Target, a MalT-like TPR region domain-containing protein from Penicillium (possibly just one domain): MGNIMLQKGCYDQALSLHKEALATYCETMGPDHLTSSDSWNKLGCILSMPKFADQHIGEAEQCLREALRIVQLPANSGNYISGVLTARIWWRLSGILGTCEESQTMQANALEYLEARIGHKVPFEDVGKAFEDLVFYWSR

Starting minibinder, 67 residues: YNEEKDVKAIKKHKDKFLKRIKKLKKFAKENGNEDIVKFLEKAEKALKSDDDEAMLYGYLALMFVPI

Computed backbone of the complex, before any changes:
């Protein structure tokens, strides 16, 4: 399932909500915490969408690279959600970096993780939805 | 990774996370998404739990809510 705010065309509200979430998580859990990484990822995803991308794609990349930096910190190694967060960030970042070697590596790593988790290959056009369907804890 | 540190931080700042849940419920109601409202009500109940594991799951549900 995609973000409900994005499905309703409420992009500015979604952006504001996730900026507030980032500030809250950084203040409460710390700027290097995985929930802060997830907030950076969501901001990057929103900013990379067509409404924002022409003016904000550089900022989207910066957000996604911050998300990636945090998720790869040694202190976050072995965390129960770091694997899925890393793969989601790789997928999104590869989608905005074009066809360079770094992007191709990130995409390959994201697909490898997804296919290992679900047990089969996913058509390229369905990968984004497949990552959304990888929910932690609740949806089991 | 240090789960005990996370649990302590969540307990310390529980009121801020509950406030965020209430704000997200308001947005979900305004958009007519009752499934999201029910999801957030479960997260709210879990976050208020005296059981540390349940409380942690409520916090994580807040992170994965599809909003």
């Amino acid at each position: 399932m995609g973000n409900i705010m994005l499905q309703k065309g409420c992009y500015d509200q979604a952006l504001s909500l996730h900026k507030e979430a980032l500030a809250t998580y950084c203040e409460t859990m710390g700027p290097d915490h995985l929930t802060s990484s997830d907030s950076w990822n969501k901001l990057g995803c929103i900013l990379s969408m067509p409404k924002f991308a022409d003016q904000h794609i550089g900022e989207a990349e910066q957000c996604l690279r911050e998300a990636l930096r945090i998720v790869q910190l040694p202190a976050n190694s072995g965390n129960y959600i770091s694997g899925v967060l890393t793969a989601r960030i790789w997928w999104r970042l590869s989608g905005i970096l074009g066809t360079c070697e770094e992007s191709q590596t990130m995409q390959a790593n994201a697909l490898e993780y997804l296919e290992a988790r679900i047990g089969h290959k996913v058509p390229f056009e369905d990968v984004g939805k497949a990552f959304e369907d990888l929910v932690f804890y609740w949806s089991r | 990774y240090n789960e005990e540190k996370d649990v302590k931080a969540i307990k310390k700042h529980k009121d801020k996370f509950l406030k965020r849940i209430k704000k997200l419920k308001k947005f979900a109601k305004e958009n007519g998404n009752e499934d999201i409202v029910k999801f957030l009500e479960k997260a709210e109940k879990a976050l208020k739990s005296d059981d540390d594991e349940a409380m942690l799951y409520g916090y994580l549900a807040l992170m994965f809510v599809p909003i």

The site is mostly helical. The binder's first helix lies along the target stretch from Q13 to H33, while its third helix meets target Y25, T35, D38 and the region around F136. All structures and effects here come from computation, and none was measured by experiment.

Changes always name binder residues. Each variant is compared with the parent sequence, the best design up to that point.

## Variant 1: F17S, F27L

Both phenylalanines sit in the first helix, F17 against target Y25, T28 and M29, and F27 against target Q13 and L17. Predicted binding is greatly reduced. No reliable pose emerges, so new contacts cannot be read. Losing aromatic surface probably undermines the helix's fit, though either change could be responsible.

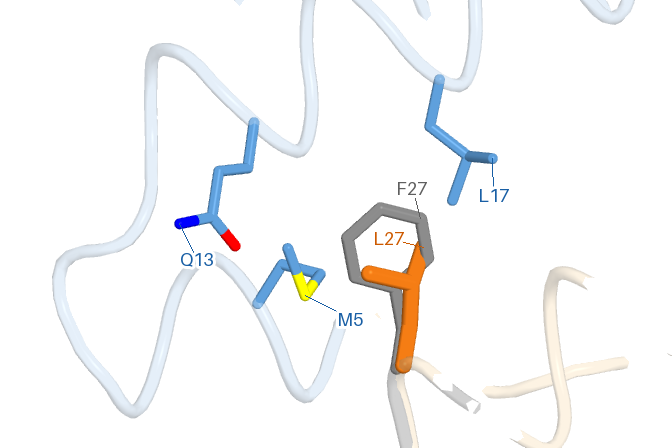
F27L near target M5, Q13 and L17, with the variant overlaid on the earlier pose (old side chain gray, new orange, target blue). Only one of the repeated predictions is pictured each time, with dashes for its possible hydrogen bonds; the discussion ignores those that don't recur across predictions.

## Variant 2: A9L, N33I

A9, in the first helix, touches target M29, and loop residue N33 touches target I4. Predicted binding is improved, and this becomes the parent sequence. L9 still meets M29, while I33 has no steady contact. Leucine plausibly covers the nonpolar methionine better than alanine, but the pair shares the credit.

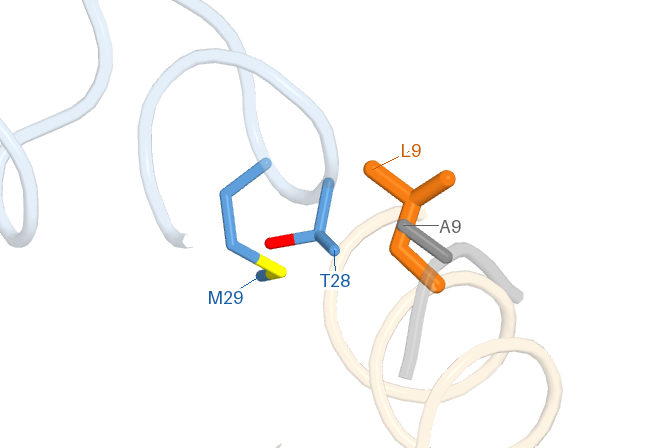
A9L beside target T28 and M29.

## Variant 3: M63R, I67S

M63, in the third helix, rests on target T35, D38, I81 and L85, and its backbone hydrogen-bonds to target K42. Terminal I67 grazes target H18. The pair is predicted to be very harmful. The pose shifts, and R63 hydrogen-bonds to target T35 and the L34 backbone but leaves D38, I81 and L85. S67 makes only glancing contacts. The new bonds may not repay the lost packing.

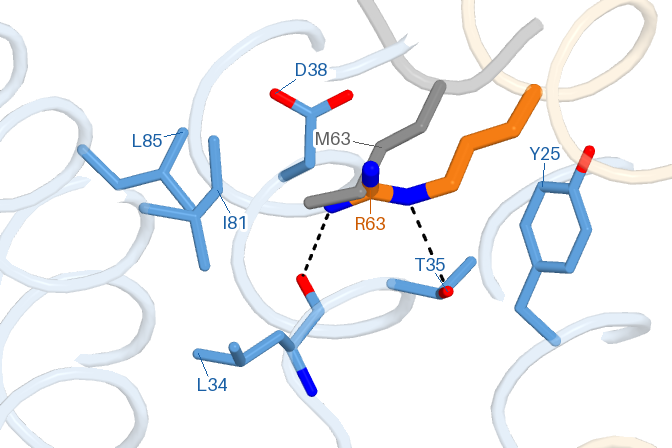
M63R among target Y25, L34, T35, D38, I81 and L85.

## Variant 4: R20L, M63R, I67S

The same pair is joined by a change at R20, which in the first helix touches target A21 and hydrogen-bonds to the target L17 backbone. Again, predicted binding is sharply reduced. L20 keeps only A21, and R63 forms a salt bridge with target D38 in a shifted pose. That charge pairing seems insufficient to rescue this combination.

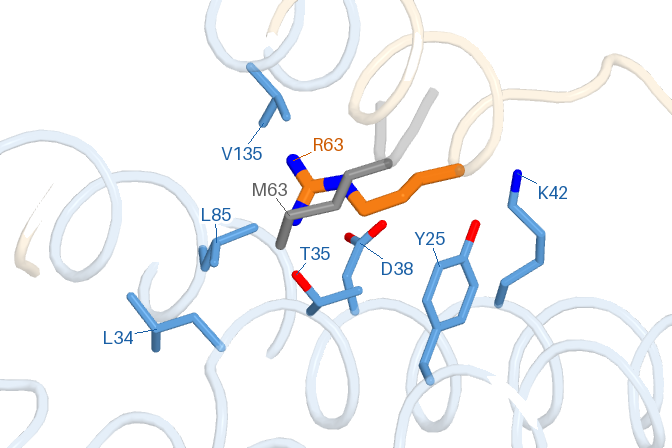
M63R with target Y25, L34, T35, D38, K42, L85 and V135.

## Variant 5: D6E, L9E, I67L

In the first helix, D6 and L9 both touch target M29, and D6 hydrogen-bonds to target H33. I67 brushes target H18. Together the changes are predicted to be very harmful. E6 keeps H33 but loses M29, and L67 reaches target N3 and M5. E9 puts a charge against M29, probably a poor substitute for nonpolar cover.

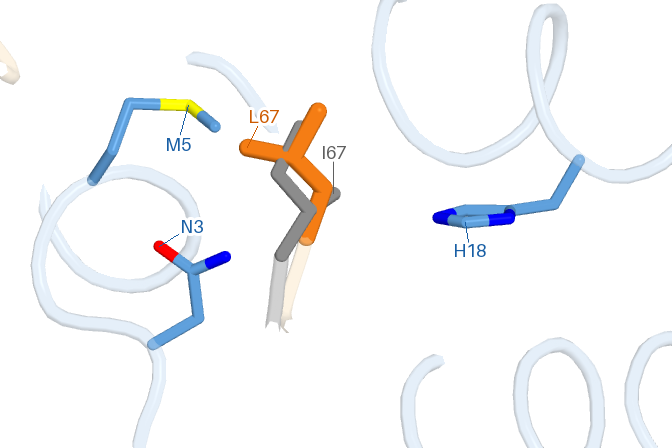
I67L near target N3, M5 and H18.

## Variant 6: Y1A, L9I, V65R

Terminal Y1 lies on target N79, L9 on target M29, and V65, in the tail loop, skims target K42. Predicted binding is much reduced. A1 loses its contact, I9 keeps M29, and R65 reaches target F136, while binder M63 leaves target I81. The missing ring or the rearranged third helix could be the cause.

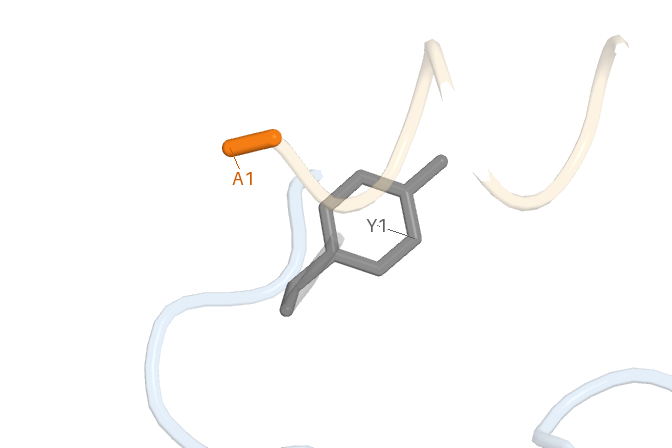
Y1A, with the old binder overlaid on the new pose and no target residue close enough to draw.

## Variant 7: M63R, P66T

M63 lies against target T35, D38, I81 and L85, and P66, in the tail, hardly meets target E132. The result is a large reduction in predicted binding. R63 pairs with target D38 and T66 hydrogen-bonds to target H18 and Y25, but the pose shifts and binder Y59 loses its packing on target T35. Removing proline may loosen the tail.

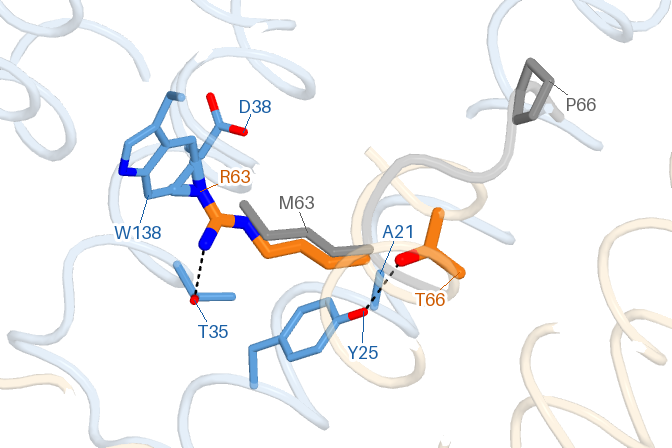
M63R and P66T near target A21, Y25, T35, D38 and W138, with the old binder overlaid on the new pose.

## Variant 8: K23Y, F39L

First-helix K23 touches target L17 and forms a salt bridge with target E20. Second-helix F39 touches target W138. These changes are predicted to be harmless but bring no gain, so the parent sequence stays. Y23 keeps L17, and L39 finds target F136. The salt bridge appears dispensable here.

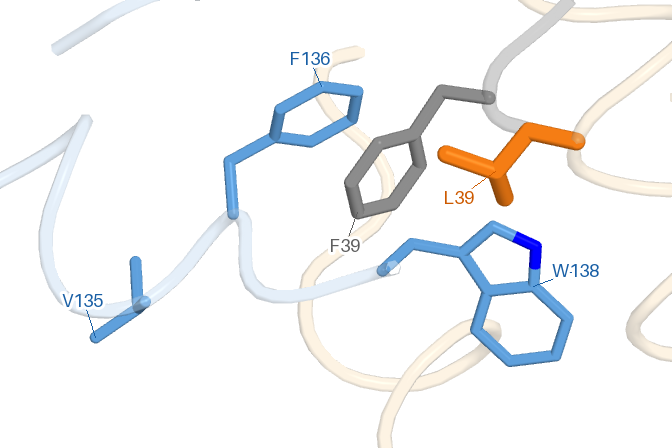
F39L beside target V135, F136 and W138.

## Variant 9: D6H, Y57Q, F64M

D6 meets target M29 and H33. In the third helix, Y57 touches target Y137, and F64 touches target I81, L85 and R88. Predicted binding is strongly reduced. H6 loses the hydrogen bond to H33, Q57 only grazes target W138, and M64 meets target I81 and V135. Giving up two rings and a hydrogen bond probably adds up.

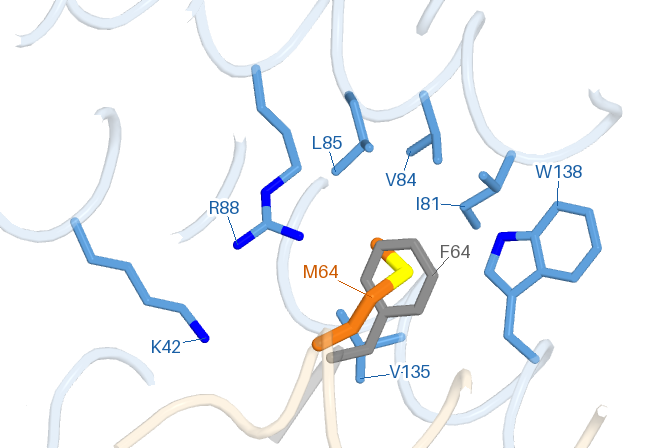
F64M among target K42, I81, V84, L85, R88, V135 and W138.

## Variant 10: E3L, I10L

In the first helix, E3 brushes target Y80 and I10 rests on target M29. The pair is predicted to be harmful. Both leucines keep the same partners, so the contacts do not explain the loss.

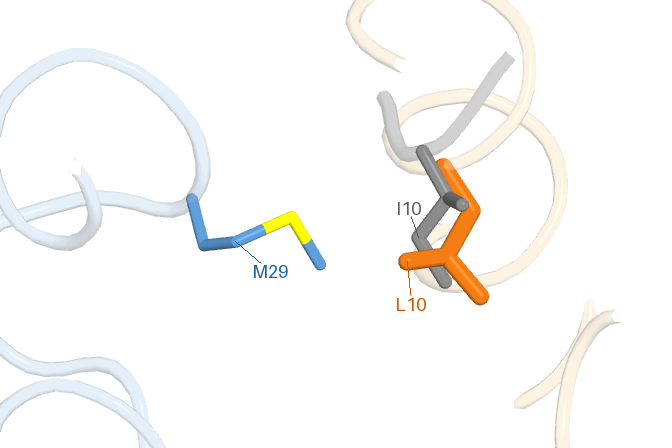
I10L beside target M29.

## Variant 11: L9K, V65W

L9 covers target M29, and V65 skims target K42. Here predicted binding is greatly reduced. K9 still touches M29 and hydrogen-bonds to its backbone, and the W65 backbone bonds to K42, but binder M63 leaves target D38 and I81. Charge beside the methionine or bulk in the tail may outweigh the added bonds.

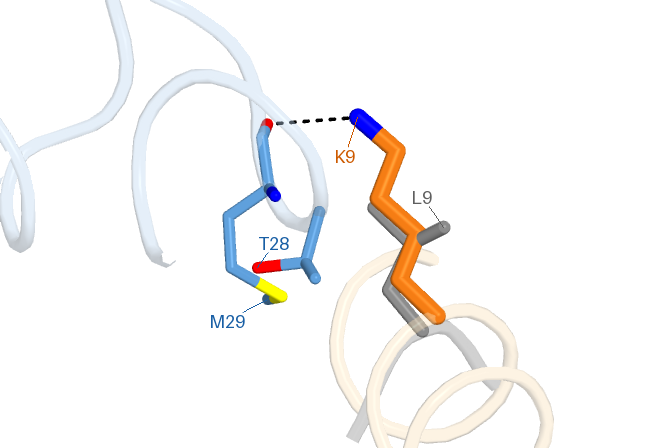
L9K beside target T28 and M29.

## Variant 12: F39V, L62V, V65W

F39 touches target W138, third-helix L62 grazes target Y25, and V65 skims target K42. This set is predicted to be very harmful. Neither new valine holds a contact, while W65 reaches target K42 and F136. Binder M63 leaves target I81, as in variants 6 and 11, suggesting that a large residue at 65 disturbs its neighbors.

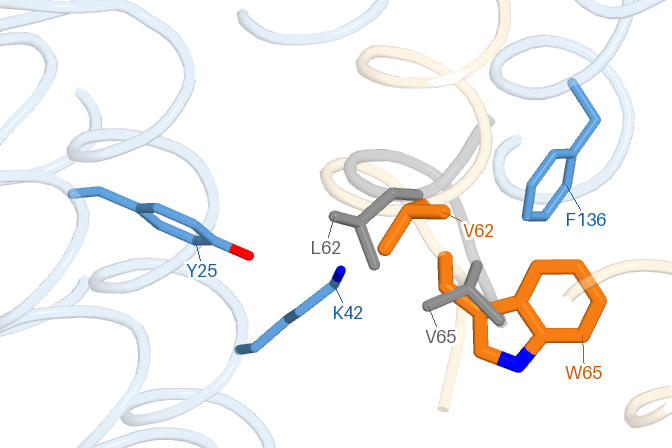
V65W and L62V near target Y25, K42 and F136.

## Variant 13: I10R, F64Y

I10 rests on target M29, and F64 on target I81, L85 and R88. Predicted binding is reduced. R10 keeps M29, but Y64 trades its partners for target V135. Both changes add polarity at largely nonpolar contacts, a plausible cost.

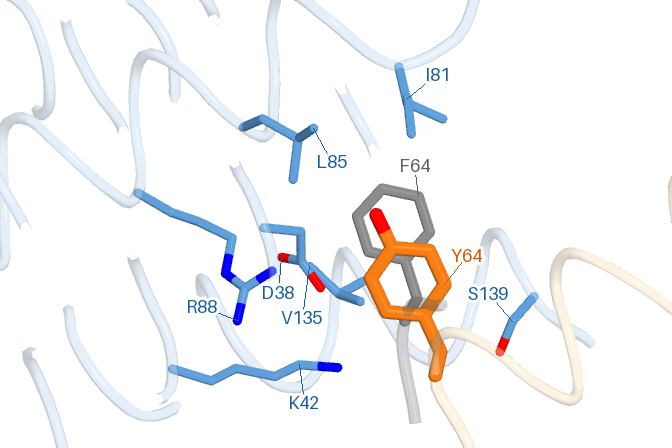
F64Y among target D38, K42, I81, L85, R88, V135 and S139.

## Variant 14: E3K, G58F, F64W

E3 brushes target Y80, third-helix G58 has no steady contact, and F64 meets target I81, L85 and R88. The combination is predicted to be harmful. K3 has no lasting partner, F58 grazes target Y25, and W64 moves to target V135 and F136. Phenylalanine may fit position 64 better than methionine, tyrosine or tryptophan, though none is tested alone.

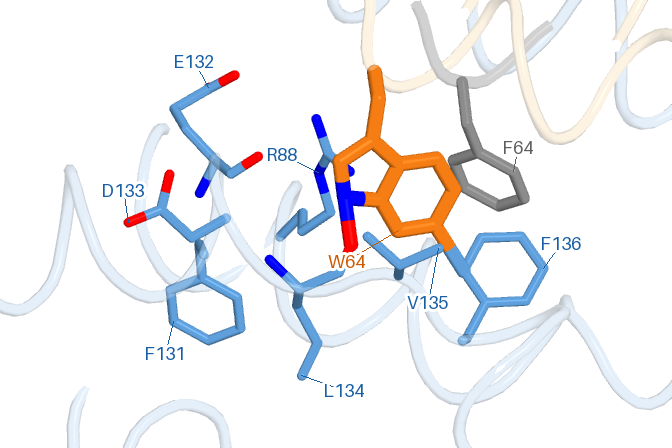
F64W near target R88 and F131 through F136.

## Variant 15: R20L, L24F, M63R

In the first helix, R20 meets target L17 and A21, and L24 touches target L17. M63 rests on target T35, D38, I81 and L85. The trio is predicted to be helpful and becomes the parent sequence. L20 now lies on target A21, T24 and Y25, F24 spans target L17, H18 and A21, and R63 keeps T35 while forming a salt bridge with D38.

Variant 4 also carries R20L and M63R, so the difference lies in adding F24, retaining I67, or both. Broader nonpolar packing may hold the binder where the arginine becomes useful.

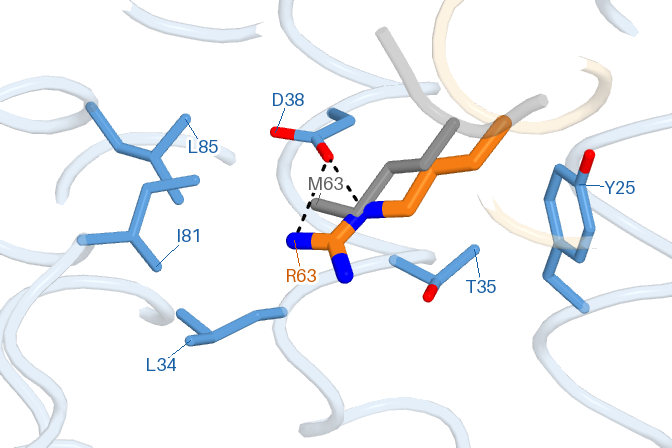
M63R among target Y25, L34, T35, D38, I81 and L85.

## Variant 16: E3V, N31Q, L56Y

E3 and third-helix L56 only graze target R140, while N31, late in the first helix, touches target L6 and C10. Predicted binding is essentially unchanged, and the parent sequence stays. Q31 keeps C10, and V3 and Y56 have no steady contacts. These positions seem peripheral.

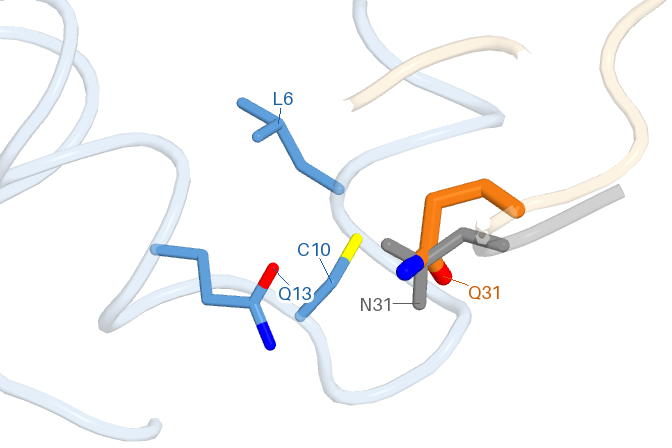
N31Q near target L6, C10 and Q13.

## What the target favors

The best design is variant 15, whose predicted binding is greatly improved over the start, with a confidently modelled interface. It carries A9L, R20L, L24F, N33I and M63R.

Final sequence: YNEEKDVKLIKKHKDKFLKLIKKFKKFAKENGIEDIVKFLEKAEKALKSDDDEAMLYGYLALRFVPI

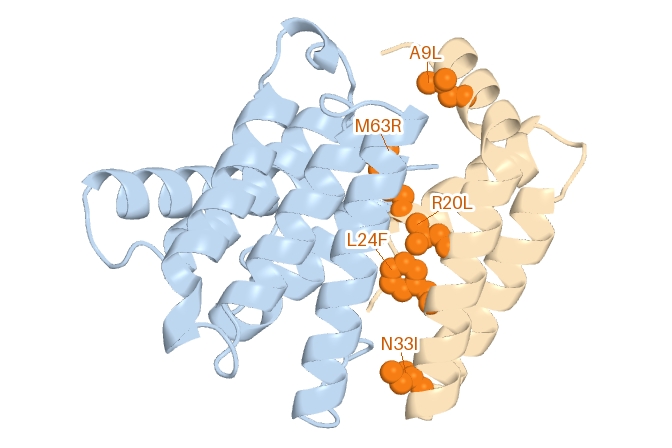
The final complex, with the target pale blue, the binder pale orange and side chains that differ from the start as orange spheres.

The predictions favor a nonpolar face on the binder's first helix. Binder L9 and I10 cover target M29, while F17, L20, F24 and F27 follow the target from M29 back to C10. Polar contacts flank this strip, with binder D6 meeting target H33 and binder K16 meeting target E27.

On the third helix, they favor Y59 hydrogen-bonding to target T35 and F64 lying against target D38, V135, F136 and S139. Arginine at 63 can pair with target D38, but is favored only in the variant that also has L20, F24 and the original tail.

Since changes always come in groups, the cautions are provisional. The predictions argue against shrinking binder F17 and F27 together, placing charges at 9 or 10, replacing F64, enlarging V65, or altering P66 and I67. Extra hydrogen bonds do not make up for disturbed packing in these models.